A proline at the start of a helix marks this site on a YlxR domain-containing protein. Acidic side chains lie around it, and a glycine beside another helix offers a patch of exposed backbone. The binder is an antibody Fv.

Target sequence: MKKKKKVPERKCVITNEMKPKKDLIRIVRNKEGEVFVDETGKKNGRGAYLSKDKSVIEQARKTGILNKTLNAEISPTIYDELEALVEGD

Starting design: VH: EVQLVESGGGLVQPGGSLRLSCAASGYVFEYYSIHWVRQAPGKGLEWVARVDPLRGRTSYNQKFKGRFTLSVDNSKNTAYLQMNSLRAEDTAVYYCARGWLDWWGQGTLVTVSS VL: DIQMTQSPSSLSASVGDRVTITCRSSQSIITSEGRNRLHWYQQKPGKAPKLLIYTASRLQSGVPSRFSGSGSGTDFTLTISSLQPEDFATYFCSQNLKGLVTFGQGTKVEIK

In silico complex, binder last:
Amino acid sequence: MKKKKKVPERKCVITNEMKPKKDLIRIVRNKEGEVFVDETGKKNGRGAYLSKDKSVIEQARKTGILNKTLNAEISPTIYDELEALVEGD
Amino acid sequence: EVQLVESGGGLVQPGGSLRLSCAASGYVFEYYSIHWVRQAPGKGLEWVARVDPLRGRTSYNQKFKGRFTLSVDNSKNTAYLQMNSLRAEDTAVYYCARGWLDWWGQGTLVTVSS
Amino acid sequence: DIQMTQSPSSLSASVGDRVTITCRSSQSIITSEGRNRLHWYQQKPGKAPKLLIYTASRLQSGVPSRFSGSGSGTDFTLTISSLQPEDFATYFCSQNLKGLVTFGQGTKVEIK
């Protein structure tokens, strides 16, 4: 019998729903204050998670919740990258 | 819709003071910085300062250090630029702008005339 | 302080012309994650500036595709592929590395 593995979950900052990490995108602010999309899930820094959902990303862009969550001014390029990740299958 | 409205400009004598206001609406004020940028008649753009409303942190162009002070009132969604010891070369249109300078107000004219 | 130098200071061109404006920074404006902190603005007489291009090459929403940006590090270019009458304006570059902002001196584009 193969051992059952526990799937880590995180909260989407827009929906407040817990989801498996594989269903979320991590956005990180590193110690230098640079904000980037962390596709590995392992980059050092303060992180926030968004559902892989077009409407969630649009709501994050509109509300600015990541600015609050990461205590940083989020580059518009971050939202372009997030949109690209969910528009591709 | 995001709106930024400057007010408080006018005619002032050298050595005088003015306080400019930037009233913001259409977004969550605390989530975005506010910048002040000025433009002297016929001249280019000059960044003055920024304030982060959530924590009140400020950054200044060193040219204006000690004469200009930014503040916010989060209850009114308003940022302020206090300008002291004004000089003729401070004559300009003063704009406020949000965040990545993607939204700008219409500007308010400050004239410092001896 | 990071100085931004634009060239030319002014130009005259005809409708349909390809227009190129350059911007040079006194030091590299790339972040540790490889993003250029270079932005382009358009300003028409009596109006506030309008963001055209962010992060060197990304087109702001609602900006016509005839505008494009390129370059990296210290040398950047704004291109208008086919000048239109509404493009008569002054264009500024800016940098916002490390929380401070500086602008180029501007380039006035006049229609012949």

All structures and changes in binding described here are predictions, not measurements. Residues are numbered sequentially along each chain, not by an antibody scheme.

## Design 1: heavy-chain Ser33 and light-chain Tyr54

The swaps are heavy-chain Ser33 to Ala, in CDR-H1, and light-chain Tyr54 to Asn, in the framework. The serine hydrogen-bonds to target Glu73 through both backbone and side chain, while the tyrosine lies against target Pro76 and Asp80 and bonds to the latter.

The modelled interface improves, and both swaps enter the working design. Alanine keeps the backbone bond and rests against Glu73, and asparagine hydrogen-bonds to target Ser75 and Thr77. A short polar group may suit the start of this helix, but neither swap can be credited alone.

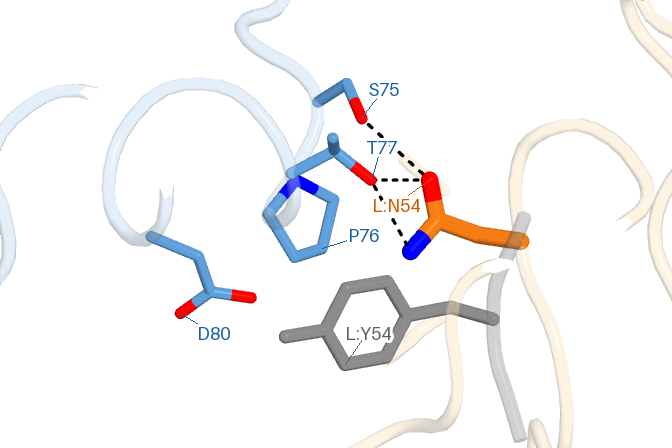
Light-chain Tyr54 to Asn, with the old side chain in gray, the new one in orange and target Ser75, Pro76, Thr77 and Asp80 in blue. Here and below, any dashes link polar atoms that lie close in one sampled model; the text counts only contacts that most of the models share.

## Design 2: heavy-chain Tyr32

Heavy-chain Tyr32 to Phe removes a hydroxyl from CDR-H1. The tyrosine touches target Gly64 and Asn67 and hydrogen-bonds to the glycine's backbone.

Predicted binding is stronger, so the swap is kept. The phenyl ring settles against target Thr63 and Gly64. Glycine lets a flat ring approach closely, and that fit is probably worth more than the lost hydrogen bond.

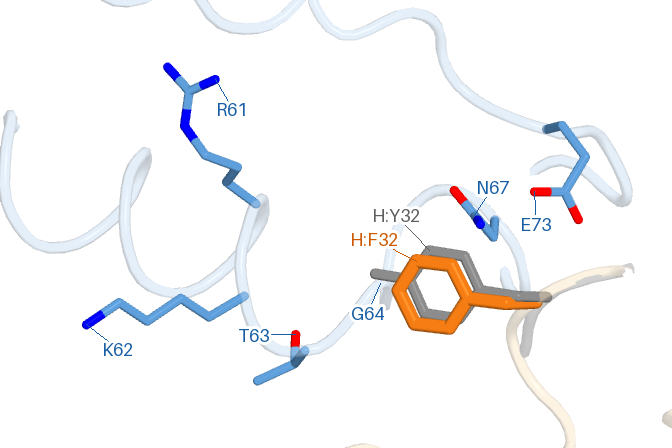
Heavy-chain Tyr32 to Phe, near target Thr63, Gly64 and Asn67.

## Design 3: light-chain Arg37

Light-chain Arg37 to Leu replaces a CDR-L1 residue that has no lasting contact with the target.

The ranking is essentially unchanged, and the working design keeps arginine. Leucine does not engage the target either, which likely explains why the charge makes so little difference.

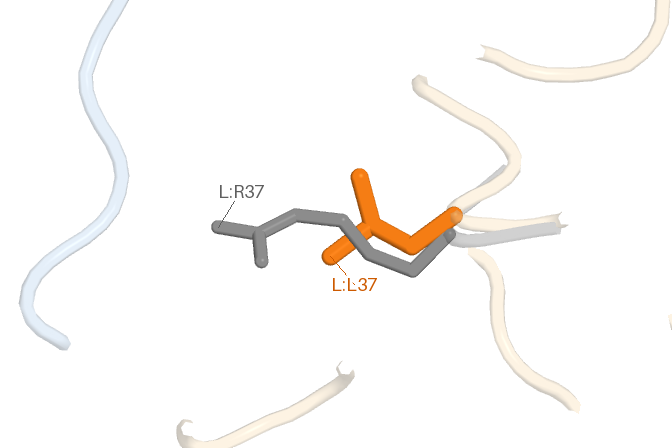
Light-chain Arg37 to Leu, with no target residue near enough to show.

## Design 4: heavy-chain Phe32

Heavy-chain Phe32 to His puts a smaller, polar ring where phenylalanine covers target Thr63 and Gly64.

This design ranks worse and is set aside. Histidine hydrogen-bonds to target Asn67 but gives up the packing, suggesting that a polar bond is a poor substitute for nonpolar contact here.

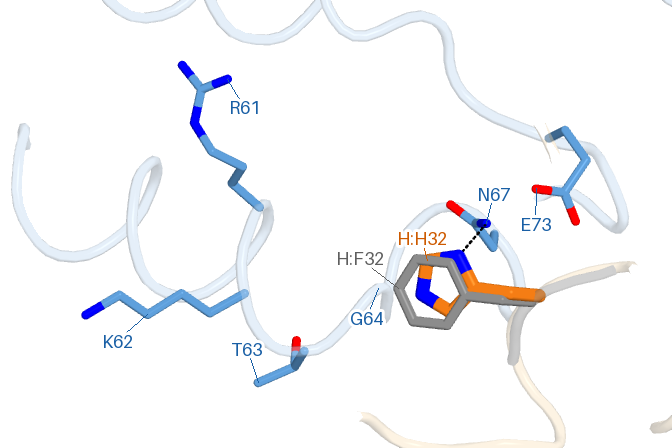
Heavy-chain Phe32 to His, beside target Thr63, Gly64 and Asn67.

## Design 5: lysine at heavy-chain position 32

Heavy-chain Phe32 to Lys exchanges the same ring, over target Thr63 and Gly64, for a flexible, positive side chain.

The variant is predicted to bind more weakly, and phenylalanine stays. Lysine only grazes target Arg61, Gly64, Asn67 and Glu73, with no salt bridge to the glutamate. It seems to lack the flat face that this patch favors.

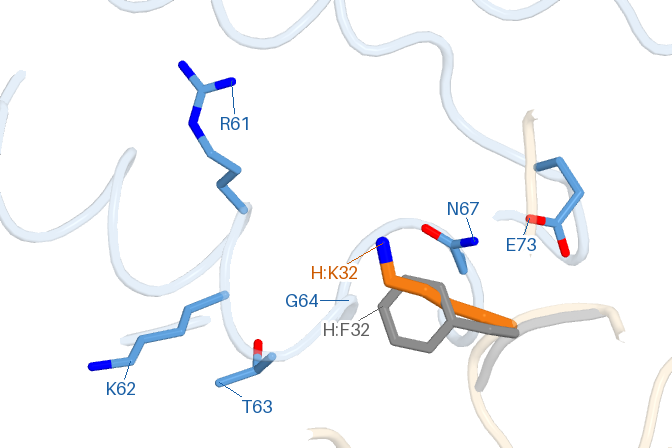
Heavy-chain Phe32 to Lys, with target Arg61, Thr63, Gly64, Asn67 and Glu73.

## Design 6: heavy-chain Trp100 and light-chain Thr55

Heavy-chain Trp100 to Gln, in CDR-H3, comes with light-chain Thr55 to Gln, in CDR-L2. The tryptophan spans target Glu73, Ile74, Ser75 and Pro76, and the threonine hydrogen-bonds to target Thr77.

The modelled interface deteriorates sharply, and neither swap is kept. Heavy-chain Gln100 follows the same stretch but misses Ile74, while light-chain Gln55 bonds to Ser75 instead of Thr77. Loss of the broad indole surface is a plausible cause, though the two effects cannot be separated.

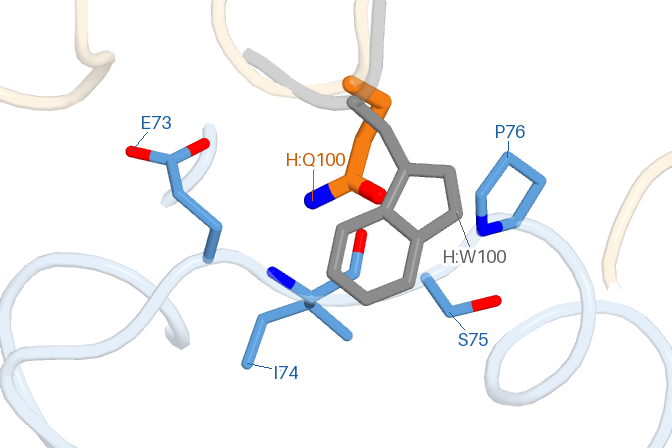
Heavy-chain Trp100 to Gln, along target Glu73, Ile74, Ser75 and Pro76.

## Design 7: heavy-chain Tyr31 and Phe32

Neighboring CDR-H1 rings change together: heavy-chain Tyr31 to Gln and Phe32 to Arg. The tyrosine lies against target Gly64, Ile65 and Lys68, with its backbone bonded to target Asn67. The phenylalanine covers target Thr63 and Gly64.

Predicted binding is much weaker, so both rings remain. Glutamine retains most of the tyrosine's contacts but trades packing against Ile65 for a bond to its backbone. Arginine bonds to the backbone of target Arg61, and heavy-chain Ala33 loses its packing against target Glu73. Polar bonds again appear unable to replace aromatic surface, although each swap's share is unknown.

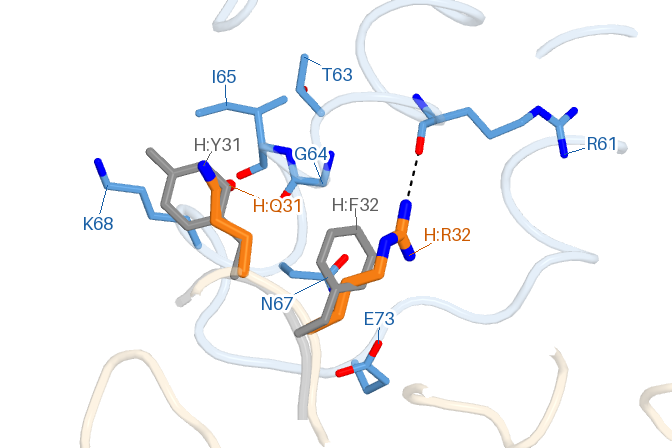
Heavy-chain Tyr31 to Gln and Phe32 to Arg, with target Arg61, Thr63, Gly64, Ile65, Asn67 and Lys68.

## Design 8: light-chain Thr55

Light-chain Thr55 to Arg places a long, positive side chain where threonine hydrogen-bonds to target Thr77.

The design ranks about level with the working design and is not adopted. Arginine bonds to target Ser75 and Thr77 and forms a salt bridge with target Glu81. However, light-chain Arg35 loses its own bridge to Glu81, so one arginine may simply displace the other.

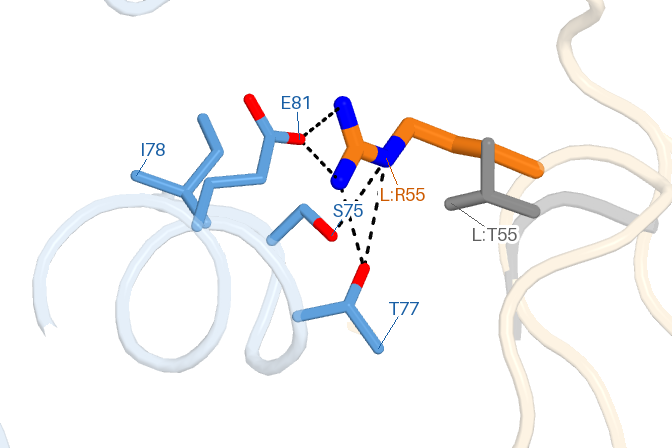
Light-chain Thr55 to Arg, near target Ser75, Thr77 and Glu81.

## Design 9: light-chain Glu33 and Gln60

This design combines light-chain Glu33 to Gly, in CDR-L1, with light-chain Gln60 to Ala, in CDR-L2. The glutamate rests against target Glu34 and Phe36, pairs with target Lys43, and bonds to Glu34 through its backbone. The glutamine just brushes target Pro76.

The modelled interface deteriorates, and both swaps are dropped. Glycine preserves only the backbone bond, and alanine makes no persistent contact. The lost packing and salt bridge, perhaps with a looser loop, are the likelier cause, but the alanine may contribute.

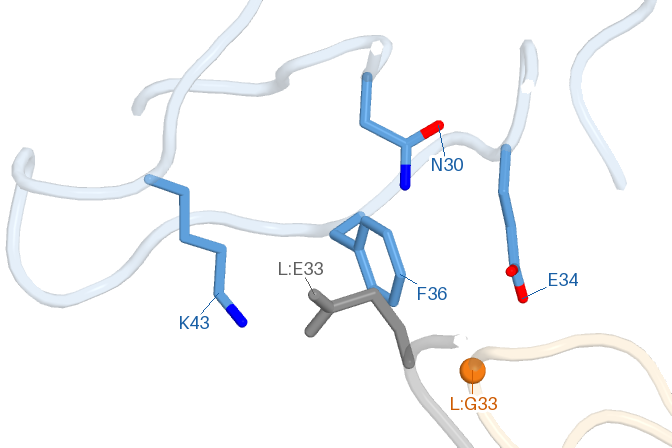
Light-chain Glu33 to Gly, with target Asn30, Glu34, Phe36 and Lys43.

## Design 10: heavy-chain Asp102

Heavy-chain Asp102 to Trp enlarges a CDR-H3 residue that only just reaches target Pro76.

It ranks worse, so aspartate stays. Tryptophan does press against Pro76, but light-chain Asn54 loses its bond to target Ser75. The bulky ring may crowd this part of the interface, though the contacts do not establish that.

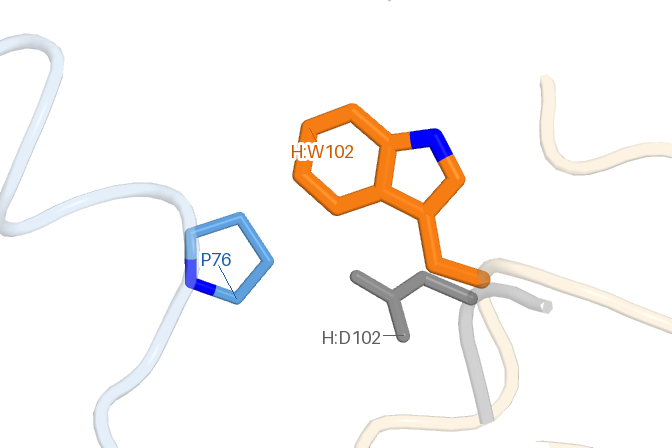
Heavy-chain Asp102 to Trp, beside target Pro76.

## Design 11: light-chain Thr31

Light-chain Thr31 to Ser removes a methyl group from a CDR-L1 residue that both touches and hydrogen-bonds to target Glu34.

Predicted binding holds about steady, and threonine is retained. Serine keeps the bond without the packing, so the hydroxyl is probably the useful part. The bond from light-chain Asn54 to target Ser75 disappears here too, making its loss an unlikely full explanation for design 10.

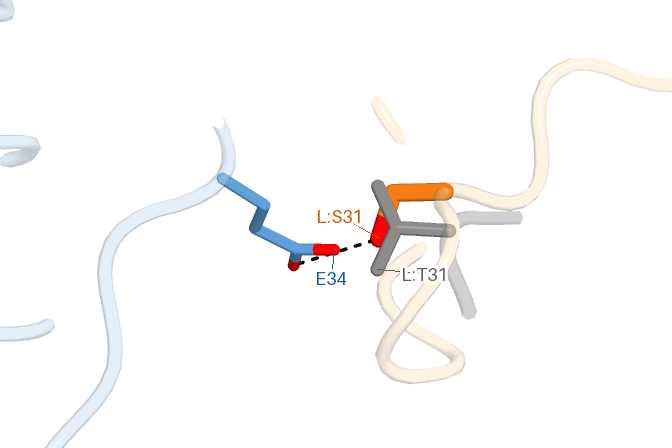
Light-chain Thr31 to Ser, next to target Glu34.

## Design 12: light-chain Asn54

Light-chain Asn54 to Asp adds a negative charge with little change of shape. The asparagine hydrogen-bonds to target Ser75 and Thr77.

This variant is predicted to bind more tightly and becomes the working design. Aspartate keeps those bonds, fits against target Pro76 and also bonds to the backbone of Thr77. The first turn of a helix has free backbone NH groups and a partial positive charge, which probably favors a carboxylate even on this acidic surface.

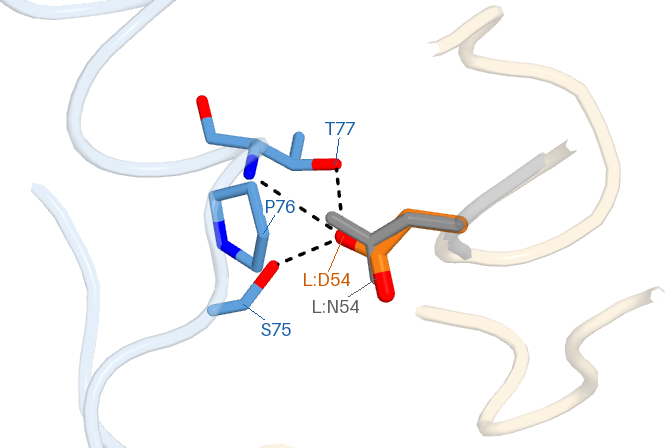
Light-chain Asn54 to Asp, at target Ser75, Pro76 and Thr77.

## Design 13: heavy-chain Val28 and light-chain Arg35

Heavy-chain Val28 to Ile, in CDR-H1, accompanies light-chain Arg35 to Leu, in CDR-L1. The valine has marginal contact with target Thr63, and the arginine forms a salt bridge with target Glu81.

Predicted binding is weaker, and the pair is discarded. Isoleucine remains peripheral, while leucine loses the bridge and merely skims target Glu34 and Val35. Light-chain Thr31, Ser32 and Glu33 all lose hydrogen bonds to Glu34, which now pairs with light-chain Arg37. This suggests that the original arginine helps position its loop, although that swap is not tested alone.

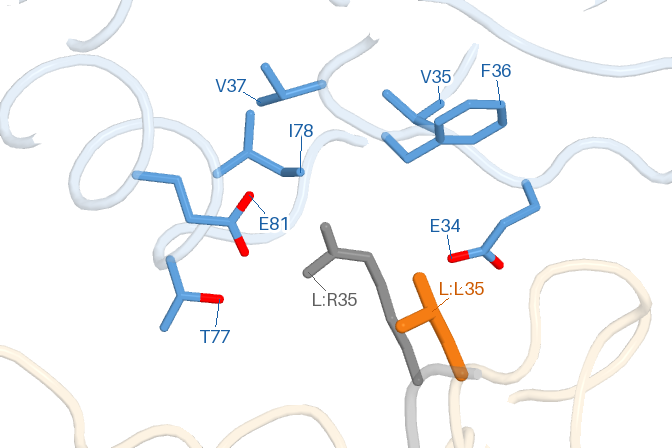
Light-chain Arg35 to Leu, with target Glu34, Val35 and Glu81.

## Design 14: heavy-chain Asp52

Heavy-chain Asp52 to Glu lengthens an acidic CDR-H2 side chain that has no stable target contact in the working design.

The ranking hardly moves, and aspartate remains. Glutamate makes only glancing contact with target Asn71, apparently too little to matter.

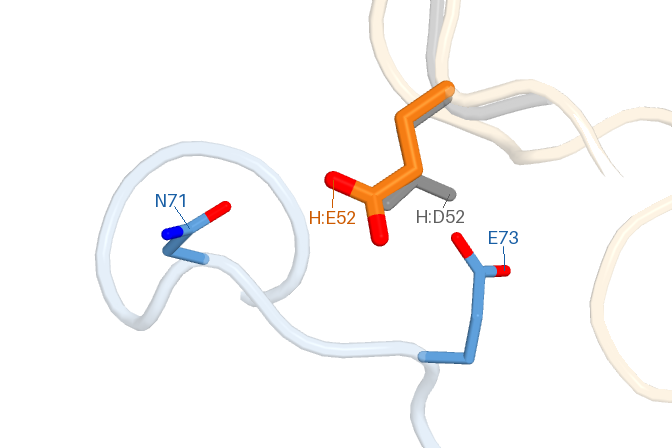
Heavy-chain Asp52 to Glu, near target Asn71 and Glu73.

## Design 15: tyrosine at heavy-chain position 32

Heavy-chain Phe32 to Tyr returns the hydroxyl to a ring that now lies against target Thr63, Gly64 and Asn67.

The design ranks worse, so phenylalanine is kept. Tyrosine still meets Gly64 and Asn67 but leaves Thr63 and makes no hydrogen bond to the target. Contacts also shift around target Pro76 and Thr77. The result agrees with design 2: a plain phenyl ring seems to fit this patch better.

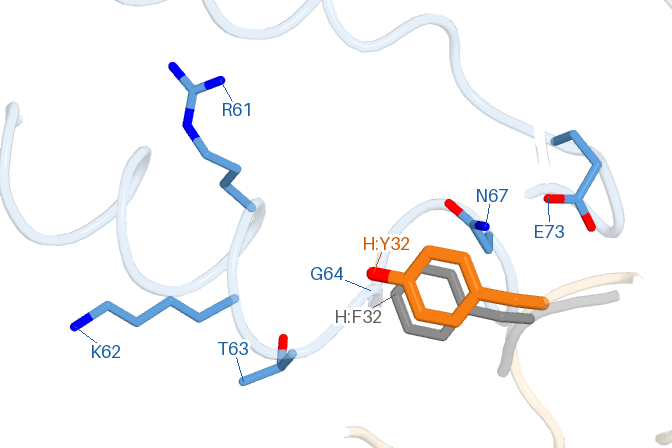
Heavy-chain Phe32 to Tyr, beside target Thr63, Gly64 and Asn67.

## The best design and what the target favors

Design 12 is the best overall. It differs from the start by heavy-chain Tyr32 to Phe, heavy-chain Ser33 to Ala and light-chain Tyr54 to Asp. It ranks far better than the starting design, and its interface is predicted with confidence.

Final sequence: VH: EVQLVESGGGLVQPGGSLRLSCAASGYVFEYFAIHWVRQAPGKGLEWVARVDPLRGRTSYNQKFKGRFTLSVDNSKNTAYLQMNSLRAEDTAVYYCARGWLDWWGQGTLVTVSS VL: DIQMTQSPSSLSASVGDRVTITCRSSQSIITSEGRNRLHWYQQKPGKAPKLLIDTASRLQSGVPSRFSGSGSGTDFTLTISSLQPEDFATYFCSQNLKGLVTFGQGTKVEIK

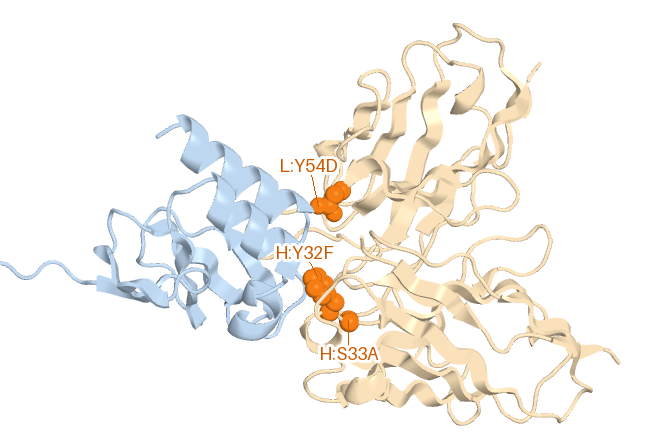
The final complex, with the target in pale blue, the binder in pale orange and side chains that differ from the start as orange spheres.

On the heavy chain, the predictions favor aromatic surface. The clearest case is Phe32 over target Thr63 and Gly64, where Tyr, His and Lys each rank worse. Heavy-chain Tyr31 beside it, and Trp100 across target Glu73 to Pro76, also look worth keeping. The evidence for these two comes from paired swaps, as does that for the small heavy-chain Ala33 against Glu73.

On the light chain, they favor well-placed polar groups, especially a short carboxylate at position 54, facing the helix that begins at target Pro76. Paired swaps support keeping light-chain Glu33 opposite target Lys43 and light-chain Arg35 opposite target Glu81. Either Thr or Ser at light-chain position 31 supplies a hydroxyl for target Glu34.

The predictions argue against exchanging the interface rings for flexible polar side chains, and against tryptophan at heavy-chain position 102. They show no benefit from the swaps at light-chain position 37 and heavy-chain position 52, or from a new salt bridge that takes an existing one's partner.